Q: The target is a nuclear transport factor 2 family protein from Priestia megaterium.

Target sequence: MNYLPLSIGGFFQFANDNNYKNFMGVFTKDAYVFDEKKKIKGIEAIEKWSENAIFNPNVKFKIKNYTEQGDRITVTVEVDGDFDKTDLPSPLLIDHRFKLRSGKIEELICSETKHITS

Starting nanobody, numbered sequentially: QVQLQESGGGLVAAGGSLRLSCAASGNSLKLYNIGWYRQAPGKERELVASILFFDMTNYADSVKGRFTISRDNAKNTVYLAMASLKPEDTAVYYCAAQELDVDNDDVNNEANYDYWGQGTQVTVSS

Computed backbone of the complex, before any changes:
Amino acid sequence: MNYLPLSIGGFFQFANDNNYKNFMGVFTKDAYVFDEKKKIKGIEAIEKWSENAIFNPNVKFKIKNYTEQGDRITVTVEVDGDFDKTDLPSPLLIDHRFKLRSGKIEELICSETKHITS
Amino acid sequence: QVQLQESGGGLVAAGGSLRLSCAASGNSLKLYNIGWYRQAPGKERELVASILFFDMTNYADSVKGRFTISRDNAKNTVYLAMASLKPEDTAVYYCAAQELDVDNDDVNNEANYDYWGQGTQVTVSS
């Protein structure tokens, strides 16, 4: 069986369920997120980032595929939510590249997935 | 703590179908990984199918394509739909639950399943 680690599955599932407490539980204390050219380091900063990037705009994720390369797992998700979609691809696909430490997320890099849209 | 109760077992002819149910009480299954195990007489208990708390599923090779595990959180129930049954599928089927631990990815290890039902007998006649 090929499974996503539980912390990675939890990242998306807890976000979709608005489960704020368990969402933060998927990260290490010193975790780092890189999103929109901004480095977000530590649990307090990541919590604020998640409020602004995920929970306040009611973002929902649908996992499309994932690949493993070395010690990293890249998950491609379809993203929808309460944000301005003018000039965005449809569907909007975002790559989330994870590195884990001891089963929790140590590093997350978000980037827009290349694809051909109509 | 959660209590599990299986139902839906019985006698069925080869090629037939059954749907097992695992109803939970005492706690929501939403933050649990759930497995269906089976034990034939004289054999070790084996994992048949599992569903993780984020709905990713796994199947033993011997049942892949014939069995489907699913979850209904509104009914706090997990199902095992069994089709194309063979005499080799004859066993006591157990529902088991593992409380979520996000940093323990050994999810198919029987030892990590702390909550078990009493089992339901499935007998497939030739």

All structures and outcomes here come from computation, not experiment.

Is predicted binding lower or higher after N58L+E99K?

A: Higher. In CDR2, N58 touches only target M1, while L58 also reaches Y3, plausibly giving both a better nonpolar partner. Position 99 in CDR3 makes no lasting contact either way. Neither replacement is tested alone, so both enter the parent sequence with shared credit.

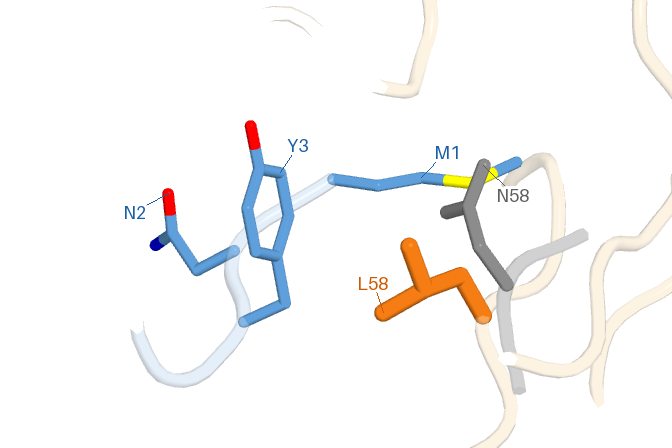
N58L beside target M1, N2 and Y3, with the old side chain gray, the new one orange and target residues blue. Throughout, dashed lines are the polar contacts of just the one model drawn; the text goes by what most predictions agree on, which may be fewer bonds.

Q: Characterise the predicted binding outcome of L52M.

A: Severely impaired binding. L52 in CDR2 rests against target Y3, and the mutant cannot be placed reliably on the target. Methionine is also hydrophobic, so leucine's branched shape may be what matters.

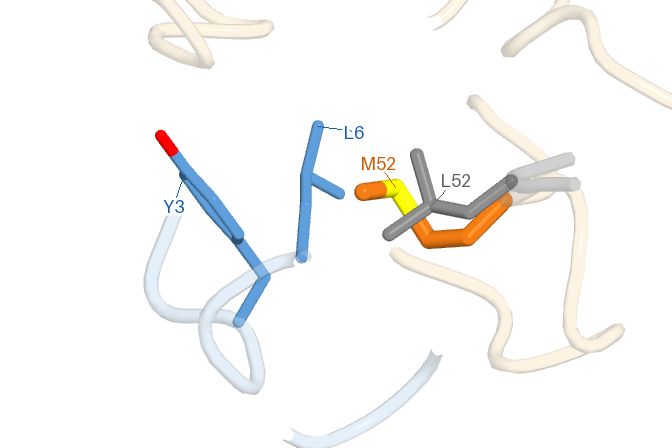
L52M beside target Y3 and L6.

Q: What's the modelled effect of N104F, in brief?

A: Strongly negative. N104 in CDR3 only grazes target L6, yet phenylalanine leaves no dependable binding mode. So slight a contact explains little, though a bulky ring might disturb the loop.

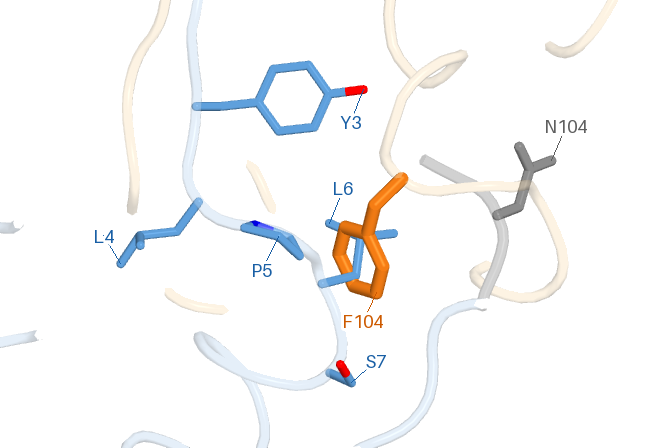
N104F laid onto the parent's pose, near target Y3 through S7.

Q: In the model, does F53L+F54Y tighten or loosen the complex?

A: It loosens it greatly. These CDR2 rings together cover target L4, L6, G9, G10, Q13 and F14, and the mutant's position becomes uncertain. Glycines leave room for flat rings to lie close, a fit that either a smaller leucine or an added hydroxyl could spoil.

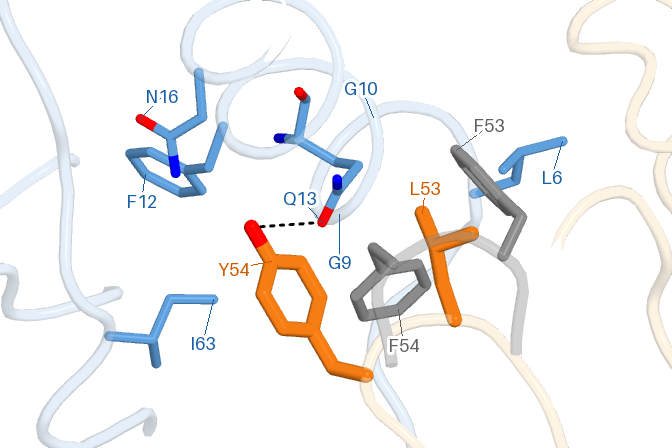
F53L+F54Y near target L6, G9, G10 and Q13.

Q: Before I order V107L, is it expected to hurt binding?

A: Yes, predicted binding suffers. V107 in CDR3 sits against target Y3 and L6 and makes a backbone hydrogen bond to Y3. Leucine keeps only the Y3 packing, although binder V102 gains contact with target S7. Compact valine appears to fit better.

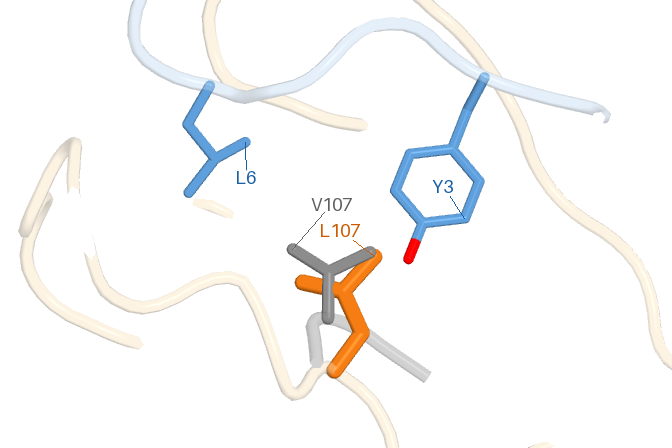
V107L beside target Y3 and L6.

Q: Is F53Y+L58Y bad news for predicted binding?

A: Yes, very bad news. In the parent sequence, F53 lies across target L6, G9, G10, Q13 and F14, and L58 meets M1 and Y3. With tyrosines, no convincing complex emerges. Either may be too large or polar for its site.

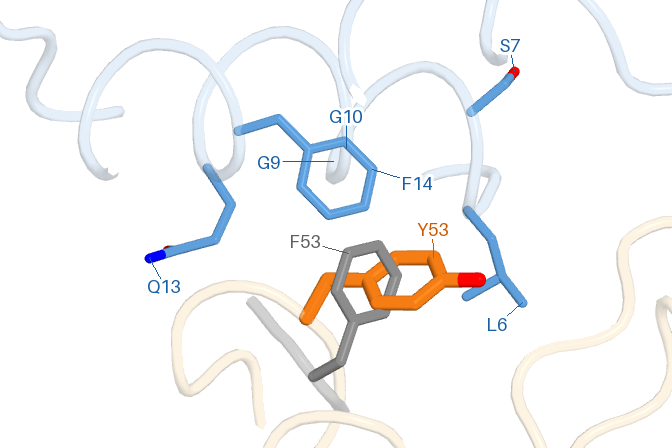
F53Y laid onto the parent's pose, near target L6, G10, Q13 and F14.

Q: Is predicted binding lower or higher after L100Y?

A: Higher. Tyrosine keeps this CDR3 position's contacts with target L6 and F14, and its ring may suit F14 better. Binder K30 gains a salt bridge to target D17. Binder V102 trades its backbone hydrogen bond with target S7 for packing against S7 and K104, while binder D103 stops packing against target G103 and K104. The benefit may therefore be spread around. Y100 joins the parent sequence.

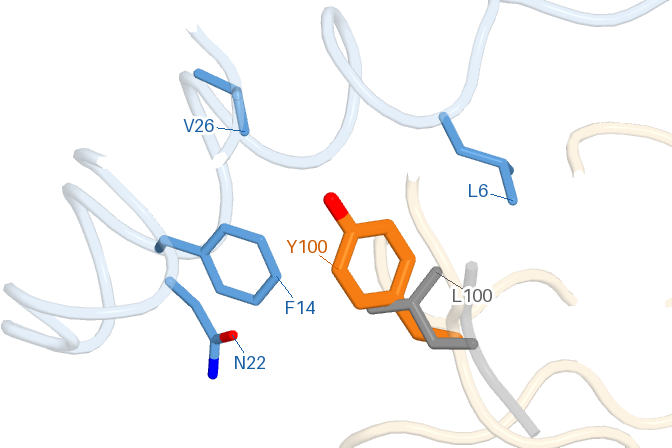
L100Y beside target L6, F14, N22 and V26.

Q: Characterise the predicted binding outcome of V107P.

A: Impaired binding. Like leucine, proline still touches target Y3 but loses L6 and the backbone hydrogen bond. Target Y3 also loses its contact with binder L52 and a hydrogen bond from D105, though binder N108 gains target M1. Both replacements suggest that valine helps seat this stretch of CDR3.

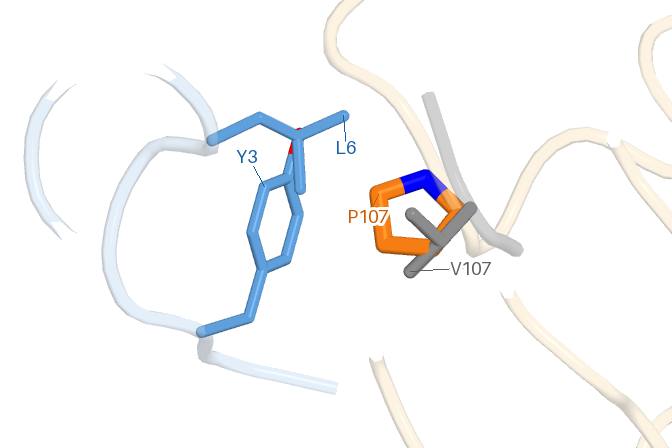
V107P beside target Y3 and L6.

Q: What's the modelled effect of L31F+S50Y?

A: Strongly negative. In CDR1, F31 touches target F14 just as leucine does. In CDR2, S50 brushes target M1, whereas Y50 finds no stable partner. Binder D105 loses a hydrogen bond to target Y3 and contact with P5. The added bulk may shift CDR3, but either replacement could be responsible.

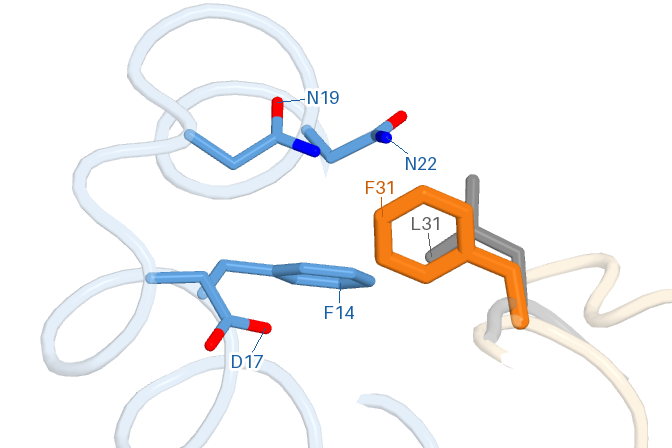
L31F near target F14, D17, N19 and N22.

Q: In the model, does F53V+F54N tighten or loosen the complex?

A: It loosens it greatly, leaving no trustworthy arrangement. Small valine and polar asparagine probably cannot replace the broad cover that two rings give target L6, G9, G10 and Q13.

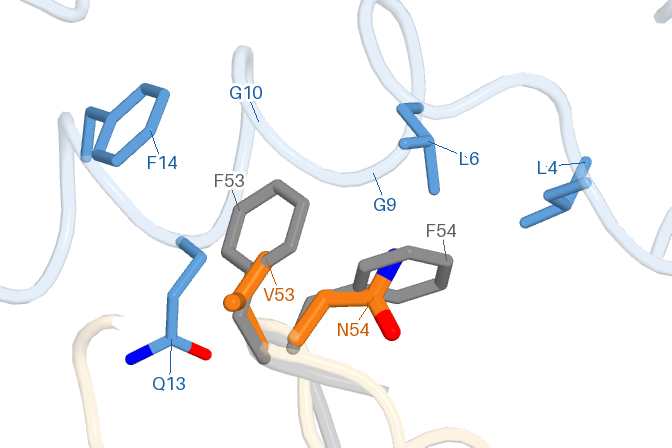
F53V+F54N laid onto the parent's pose, near target L6, G9, G10 and Q13.

Q: Before I order V102L, is it expected to hurt binding?

A: No, it is predicted to help. V102 in CDR3 touches target S7 and K104, while the longer leucine keeps S7 and exchanges K104 for L6 and V26, likely better partners for a nonpolar side chain. Binder Y100 gains a hydrogen bond to target N22, and binder D105 and N108 now pack against target Y3 and M1, respectively. In return, binder L31 leaves target F14, Y100 leaves L6, and D103 loses a salt bridge to target K104. L102 enters the parent sequence.

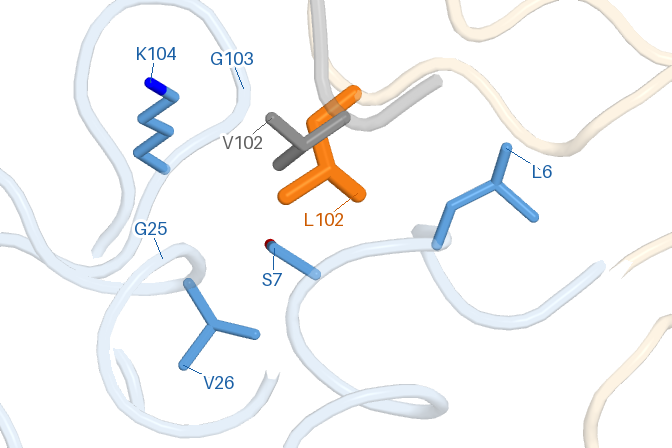
V102L beside target L6, S7, V26 and K104.

Q: Is N108E bad news for predicted binding?

A: Yes, it's bad news. N108 in CDR3 lies against target M1 and hydrogen-bonds to its backbone. Glutamate keeps neither contact, perhaps because it lacks asparagine's donor group. Framework L47 also loses target M1, and binder D105 loses packing and a hydrogen bond with target Y3.

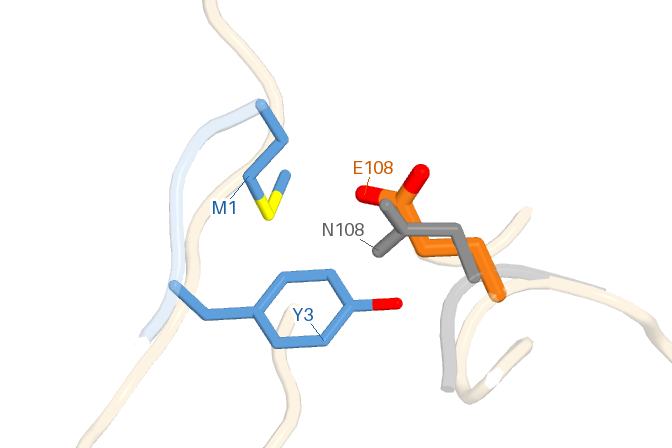
N108E beside target M1 and Y3.

Q: Is predicted binding lower or higher after F53K?

A: Much lower, with no credible placement on the target. Lysine puts a flexible, charged chain where the ring covers target L6, G10, Q13 and F14. This replacement comes alone, so it shows that position 53 matters in its own right.

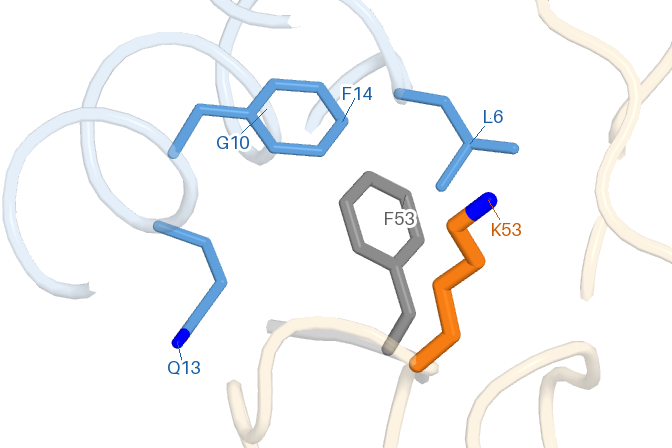
F53K near target L6, G10, Q13 and F14.

Q: Characterise the predicted binding outcome of N33D.

A: Severely impaired binding. N33 in CDR1 only skims target L6, and aspartate makes no persistent contact. Binder L102 loses target S7, and D105 loses packing and a hydrogen bond with target Y3. Binder L31 and D103 regain target F14 and K104, respectively, without compensating. The new charge may unsettle the acidic CDR3.

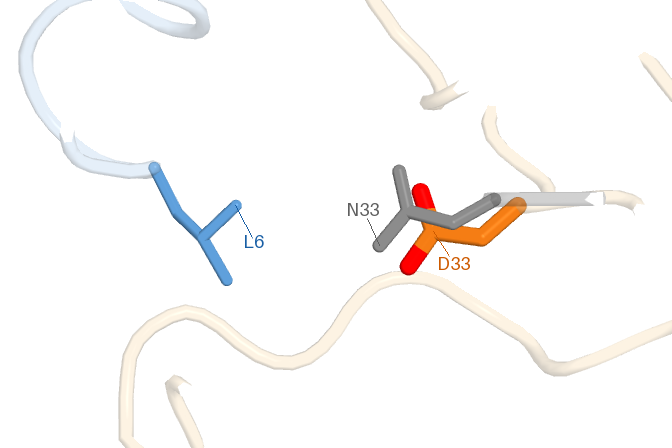
N33D near target L6.

Q: What's the modelled effect of L29I?

A: Neutral. Neither side chain at this CDR1 position engages the target steadily, which probably explains the tolerance. The parent sequence keeps leucine.

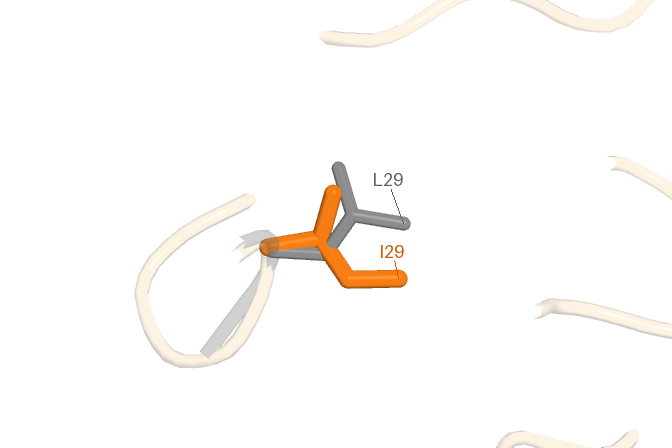
L29I, with no target residue close enough to be drawn.

Q: Which design is best overall?

A: The one carrying N58L+E99K+L100Y+V102L. Its modelled interface is confident, and it is predicted to bind far better than the starting nanobody.

Final sequence: QVQLQESGGGLVAAGGSLRLSCAASGNSLKLYNIGWYRQAPGKERELVASILFFDMTLYADSVKGRFTISRDNAKNTVYLAMASLKPEDTAVYYCAAQKYDLDNDDVNNEANYDYWGQGTQVTVSS

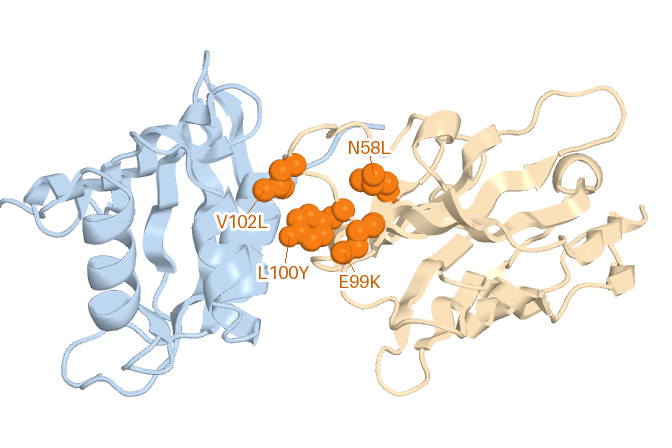
The final complex, with the target pale blue, the binder pale orange and side chains that differ from the start as orange spheres.

Q: What does this target want from a binder?

A: The predictions favor hydrophobic cover for its N-terminal loop and neighbouring helix. Binder F53 and F54 supply flat rings over target L6, G9, G10 and Q13, while L47, L52, M56 and L58 gather around target M1, Y3 and L4. In CDR3, the favored residues are tyrosine at 100, meeting target F14 and N22, leucine at 102, reaching target L6 and V26, and compact valine at 107.

Polar contacts complete the modelled interface: binder D105, D106 and V107 hydrogen-bond to target Y3, N108 to the backbone of target M1, and binder K30 pairs with target D17.

The predictions argue against replacing the phenylalanine pair, methionine at 52, leucine or proline at 107, acidic residues at 33 or 108, phenylalanine at 104, and the combination L31F+S50Y. Even positions that scarcely meet the target can be costly to change.